Engineer: The target is a NIPSNAP domain-containing protein from Alphaproteobacteria.

Target sequence: MIFDHRTYTAVPNKLQTFLDLYEKEGLPMQRHYLGEPFGFFQSHIGDLFRTVHLWKFDSLADREARRGAMEADPNWTAYRQRVVEASVLTDMRNQILKPVSFFEVK

Starting minibinder: SGALLRAARAEIERKAAQMEPKYRRYYLSQVRAAEPLIRVALEEDGPMSPEEFERQLVAGIRFVAEAVESRIEIARANQ

Co-folded model of the target and the binder:
Amino acid sequence: MIFDHRTYTAVPNKLQTFLDLYEKEGLPMQRHYLGEPFGFFQSHIGDLFRTVHLWKFDSLADREARRGAMEADPNWTAYRQRVVEASVLTDMRNQILKPVSFFEVK
Amino acid sequence: SGALLRAARAEIERKAAQMEPKYRRYYLSQVRAAEPLIRVALEEDGPMSPEEFERQLVAGIRFVAEAVESRIEIARANQ
Repeated sequence: MIFDHRTYTAVPNKLQTFLDLYEKEGLPMQRHYLGEPFGFFQSHIGDLFRTVHLWKFDSLADREARRGAMEADPNWTAYRQRVVEASVLTDMRNQILKPVSFFEVK
Repeated sequence: SGALLRAARAEIERKAAQMEPKYRRYYLSQVRAAEPLIRVALEEDGPMSPEEFERQLVAGIRFVAEAVESRIEIARANQ
């Protein structure tokens, strides 16, 4: 199993604007195609204006198949266009993680 | 077979050709640099068939390409 660890950095003071748009329009699409997220967080102390999402997949191929189906949906394309037009993000970083051998993920 | 890998690389080149030169150079440098690292990571995962290895490698390359495209999209939106 693997995890898609995604970090979005928002324009200062626009994180809530991004989160509201995401909750309304992006997240329902992701729940339908990807299932429930493993974790959703926003920055509290330290590096600010960030949100962190964790998505669990069986493999990279599983991720590609499920995200490919979502990305073929015009509602997902429309959501992404709205995020672009809202200009609320300054960066996005992602990485694929795997569990370490000495820790069981529940 | 390698057909999936060749198709993925061709897709990367087509996408890059549609970008402004500064973003094209950035995109290609990031995606090309990632491929050997993805190979190492998949080899460390243990044995798999050549067909499964190719599928996972292509999926990894597309993951990196998607990430770089998203960063470019954000950068262009902020200009």

Analyst: All structures and outcomes here are computed predictions, plausible but not confirmed by measurement.

Engineer: The first swap is Q56H, in the binder's third helix, where Gln56 hydrogen-bonds to the backbone of target Leu60. What happens?

Analyst: The variant is predicted to bind about as well, so the starting design remains the reference. His56 only grazes target Ser59 and Leu60, which suggests the original hydrogen bond contributes little on its own.

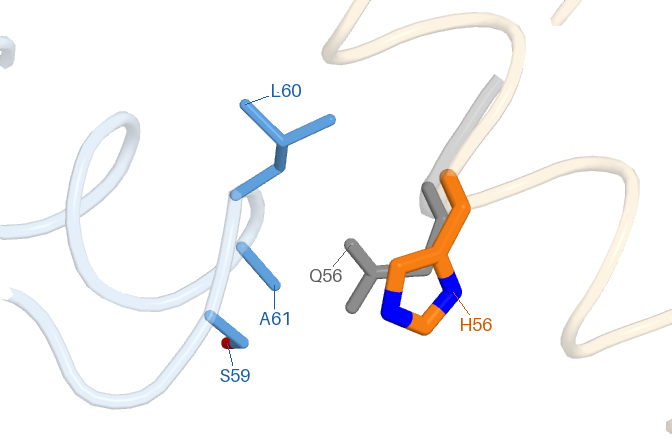
Q56H near target Ser59, Leu60 and Ala61, with the old side chain gray, the new one orange and target residues blue. Here and below, any dashes link polar atoms that lie close in one sampled model; only those that persist from model to model count as bonds in the text.

Engineer: In the same helix, Phe63 rests against target Arg63, Asn94, Gln95 and Ile96. What does F63L do?

Analyst: The modelled interaction holds steady. Leucine cannot be placed reliably, so it is unclear whether it takes over the ring's contacts.

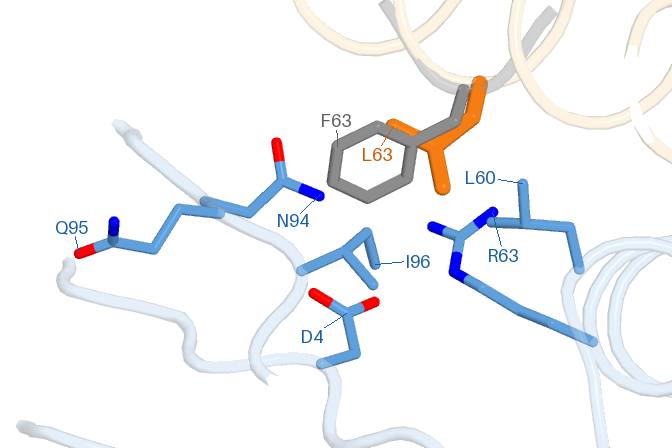
F63L with target Asp4, Leu60, Arg63, Asn94, Gln95 and Ile96.

Engineer: What about Q56Y, trading the amide that bonds to target Leu60 for an aromatic ring?

Analyst: Predicted binding is about the same. Tyr56 just brushes that leucine, so the ring seems to find little useful surface.

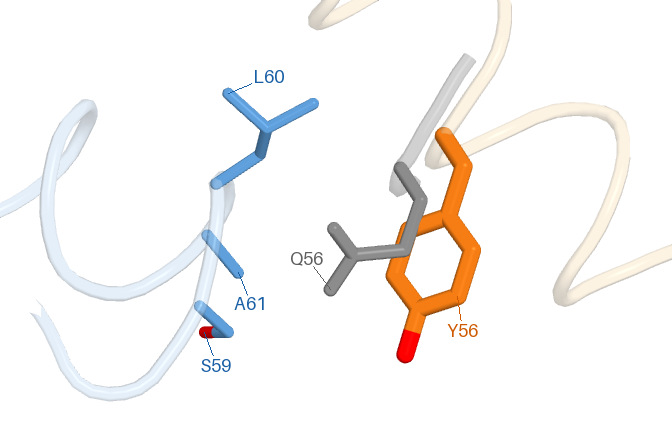
Q56Y beside target Ser59, Leu60 and Ala61.

Engineer: I12V shortens a residue in the binder's first helix that has no consistent target contact. Does it matter?

Analyst: The variant is predicted to bind much like the reference. Valine's placement is uncertain, but losing a methyl group away from the interface plausibly costs little.

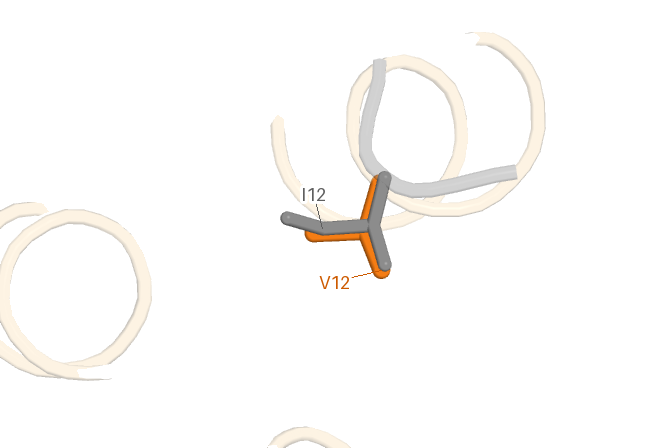
I12V, with no target residue close enough to show.

Engineer: F63I puts a branched side chain where the ring meets target Arg63 and the strand from Asn94 to Ile96. How does it fare?

Analyst: There is no real change in the modelled interaction. Ile63 has no dependable geometry, so the contacts cannot say why.

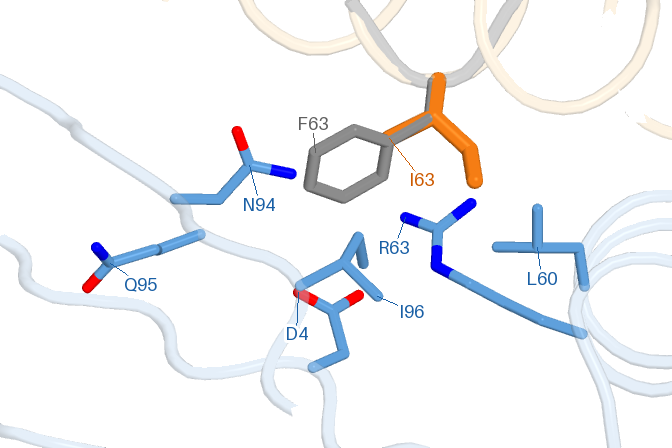
F63I among target Asp4, Leu60, Arg63, Asn94, Gln95 and Ile96.

Engineer: Near the end of the binder's third helix, Asn78 hydrogen-bonds to the backbone of target Leu89. What follows from N78V?

Analyst: This variant is predicted to bind worse. Where valine sits is uncertain, but its side chain cannot form that hydrogen bond, which probably explains the loss.

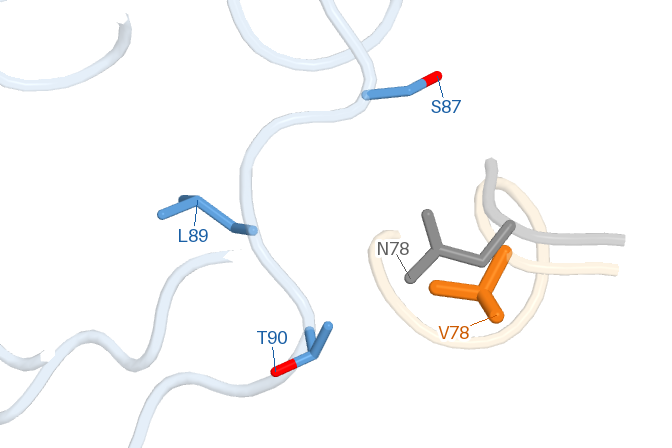
N78V beside target Ser87, Leu89 and Thr90.

Engineer: And S29A, in the binder's second helix? Ser29 makes no lasting contact with the target.

Analyst: Predicted binding stays level. The alanine is not placed with confidence, though the serine hydroxyl appears dispensable.

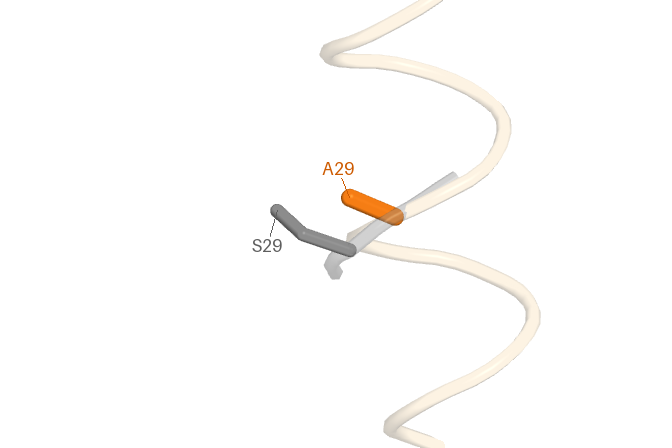
S29A, with no target residue within drawing range.

Engineer: Back in the third helix, binder Arg71 lies against target Arg93, positive beside positive. What does R71L do?

Analyst: The modelled interaction gets weaker, so the reference is still the starting design. Leu71 has no reliable placement. Perhaps arginine's long reach and hydrogen-bonding capacity outweigh the repulsion.

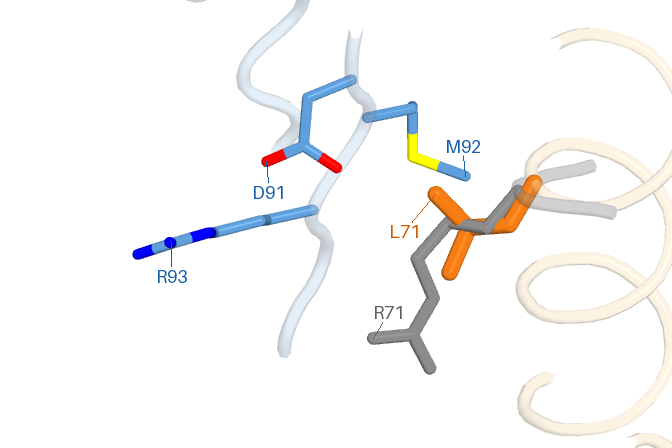
R71L near target Asp91, Met92 and Arg93.

Engineer: Binder Arg62, on that helix too, leans on target Glu64 and forms a salt bridge with it. What comes of R62H?

Analyst: It is predicted to bind better and becomes the reference. His62 still lies against Glu64, now with a hydrogen bond. Binder Gln56 gains hydrogen bonds to target Ser59 and the Ala61 backbone and nestles against Ala61, while binder Glu66 loses its salt bridge to target Arg67. The shorter side chain may let this end of the helix settle more snugly.

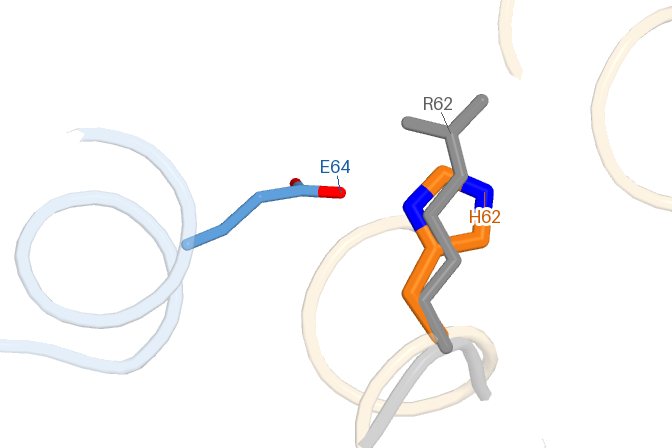
R62H next to target Glu64.

Engineer: With His62 in place, how about A67G? Ala67, midway along the third helix, only skims target Met92 and Asn94.

Analyst: The modelled interaction gets much stronger, and Gly67 joins the reference. Glycine skims the same residues, but binder Phe63 gains contact with target Asp4 and a hydrogen bond from its own backbone to target Asn94. Binder Glu66 gains a salt bridge to target Arg6, although binder Ile74 loses touch with target Met92. Glycine usually destabilizes a helix, but here removing the methyl probably allows a closer approach to the target's strands.

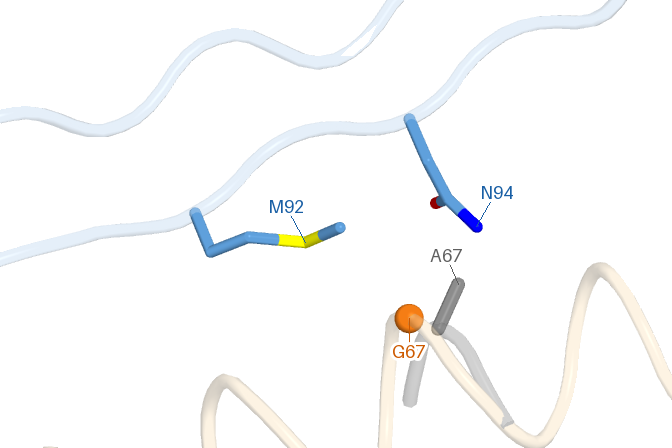
A67G facing target Met92 and Asn94.

Engineer: Further along, binder Ile74 sits against target Leu89, Thr90 and Asp91. What is the effect of I74H?

Analyst: That variant is predicted to bind far worse. His74 keeps Leu89 but trades Thr90 and Asp91 for target Val83 and Val84. A flat, polar ring seems a poor substitute for a branched hydrocarbon against this strand.

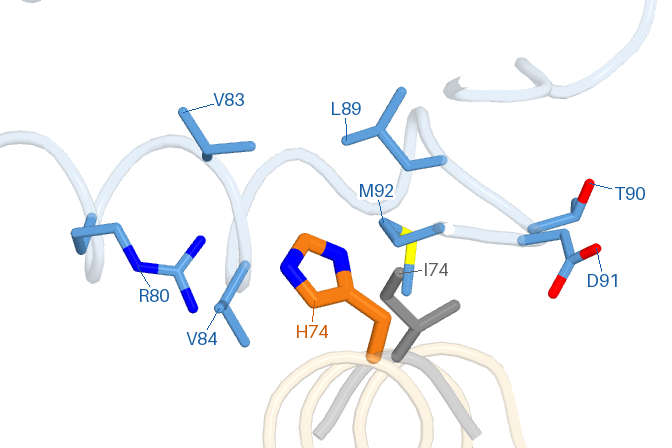
I74H with target Val83, Val84, Leu89, Thr90 and Asp91.

Engineer: G67Q adds a long polar side chain where the binder's glycine lightly touches target Met92 and Asn94. What then?

Analyst: The modelled interaction gets much weaker. Gln67 hydrogen-bonds to the backbone and side chain of Asn94, but the Phe63 and Glu66 contacts that arrive with glycine disappear. The added bulk likely props the helix away, costing more than the new bonds return.

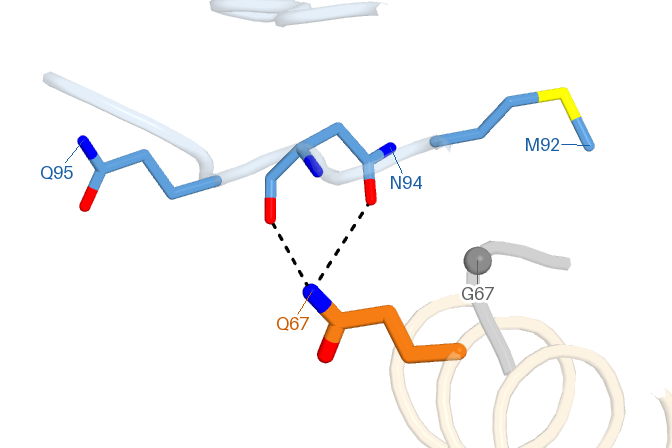
G67Q opposite target Met92, Asn94 and Gln95.

Engineer: Binder Glu73, in the third helix, forms a salt bridge with target Arg80 and touches target Val84. How does E73Q compare?

Analyst: Predicted binding hardly moves, and the reference keeps Glu73. Gln73 retains the Val84 contact without the salt bridge, so that charge pair seems to add little.

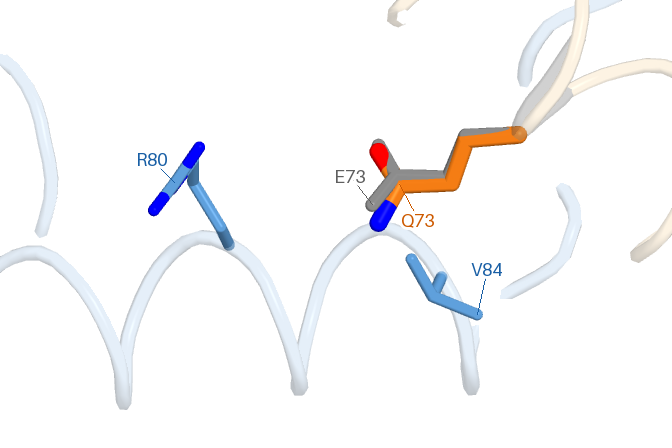
E73Q beside target Arg80 and Val84.

Engineer: What about N78I, replacing the asparagine that bonds to the backbone of target Leu89?

Analyst: It is predicted to bind far worse. Ile78 makes only glancing contact with Leu89. As with valine, the likely problem is a hydrocarbon facing a backbone group that needs a polar partner.

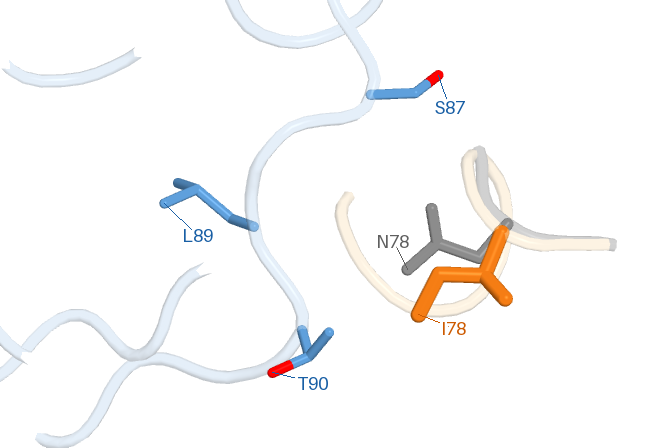
N78I near target Ser87, Leu89 and Thr90.

Engineer: Binder Gln56 now hydrogen-bonds to target Ser59 and the backbones of Leu60 and Ala61, and rests on Ala61. What does Q56W give?

Analyst: A weaker modelled interaction. Trp56 lies against Ser59 and Leu60 without those bonds. Binder Ala59 loses contact with target Glu64, though binder Ile74 regains target Met92. Glutamine is better connected now than in the starting design, so replacing it with a ring probably sacrifices more.

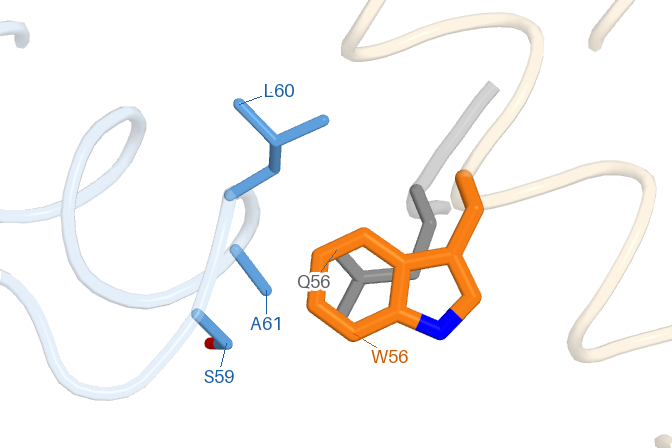
Q56W with target Ser59, Leu60 and Ala61.

Engineer: And Q56E, which puts a negative charge in place of that same hydrogen-bonding amide?

Analyst: This variant is predicted to bind better, so Glu56 enters the reference. It keeps the hydrogen bonds and rests on target Leu60 instead of Ala61. Backbone NH groups at the start of a helix generally welcome a carboxylate, which may explain the gain.

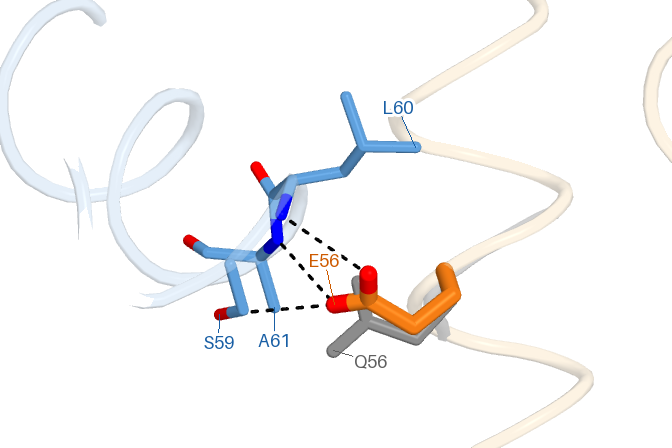
Q56E next to target Ser59, Leu60 and Ala61.

Engineer: Binder Phe63 now touches target Asp4 as well as Arg63, Asn94, Gln95 and Ile96. How does F63W do?

Analyst: The modelled interaction gets weaker. Trp63 hydrogen-bonds to Asp4 and keeps the other packing, but loses its backbone bond to Asn94. Binder Arg71 picks up a bond to Asn94 while leaving target Arg93, and binder Ser70 comes off target Met92. The larger ring may unsettle the helix's fit along the strand.

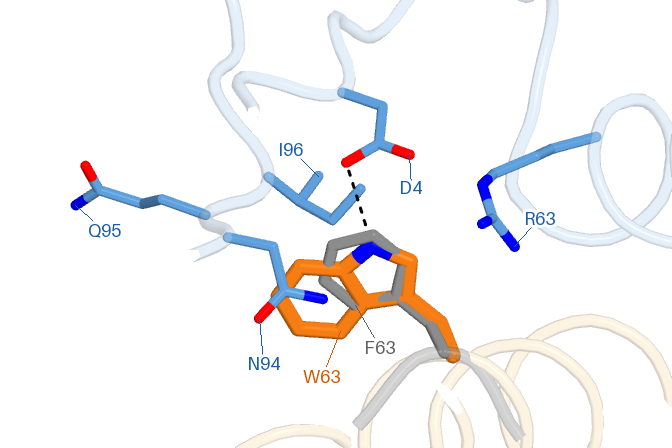
F63W among target Asp4, Arg63, Asn94, Gln95 and Ile96.

Engineer: Binder Ala59, in the third helix, tucks against target Leu60 and Glu64. What happens with A59K?

Analyst: It is predicted to bind far worse. Lys59 touches target Leu60, Ala61 and Glu64 but forms no salt bridge. Binder Glu56 loses its hydrogen bonds to target Ser59 and the Leu60 backbone, along with its packing against Leu60. The long lysine probably crowds it out.

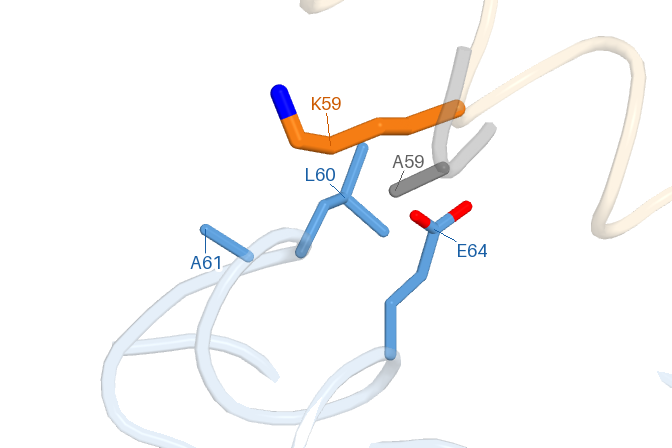
A59K beside target Leu60, Ala61 and Glu64.

Engineer: Which design comes out best overall?

Analyst: The one carrying R62H, A67G and Q56E. It is predicted to bind far better than the start, and its interface is modelled with confidence.

Final sequence: SGALLRAARAEIERKAAQMEPKYRRYYLSQVRAAEPLIRVALEEDGPMSPEEFERELVAGIHFVAEGVESRIEIARANQ

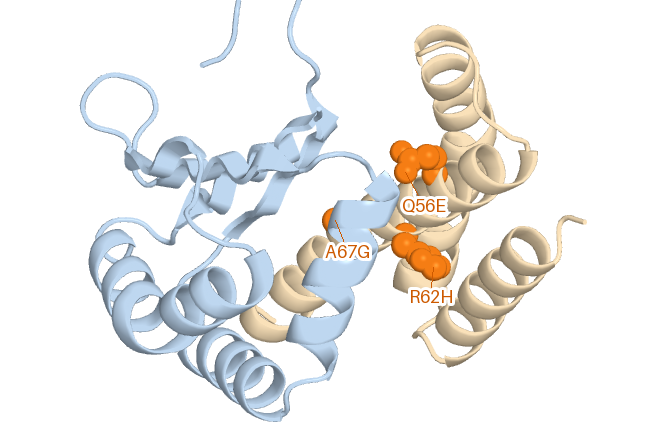
The final complex, with the target pale blue, the binder pale orange and the side chains that differ from the start as orange spheres.

Engineer: So what does this target want from a binder?

Analyst: The predictions favor a closely seated third helix, with glycine at binder position 67 and a small residue such as alanine at 59. They also favor polar anchors: Glu56 for the start of the target helix at Leu60, His62 for target Glu64, and Asn78 for the backbone of target Leu89.

Between these, binder Phe63 and Ile74 supply hydrophobic packing. Leucine and isoleucine appear tolerated at 63, at least in the starting design. Binder Arg71 is preferred to leucine despite its positive neighbor, while the charge at 73 seems optional. Binder Glu66 forms salt bridges with target Arg6, Arg63 and Arg67, as binder Asp45 does with target Lys98, though no swap tests their worth.

The predictions argue against long side chains at 59 or 67, tryptophan at 56 or 63, histidine at 74 and branched hydrocarbons at 78. A new contact seems to be a poor trade when it disturbs the fit of the rest of the helix.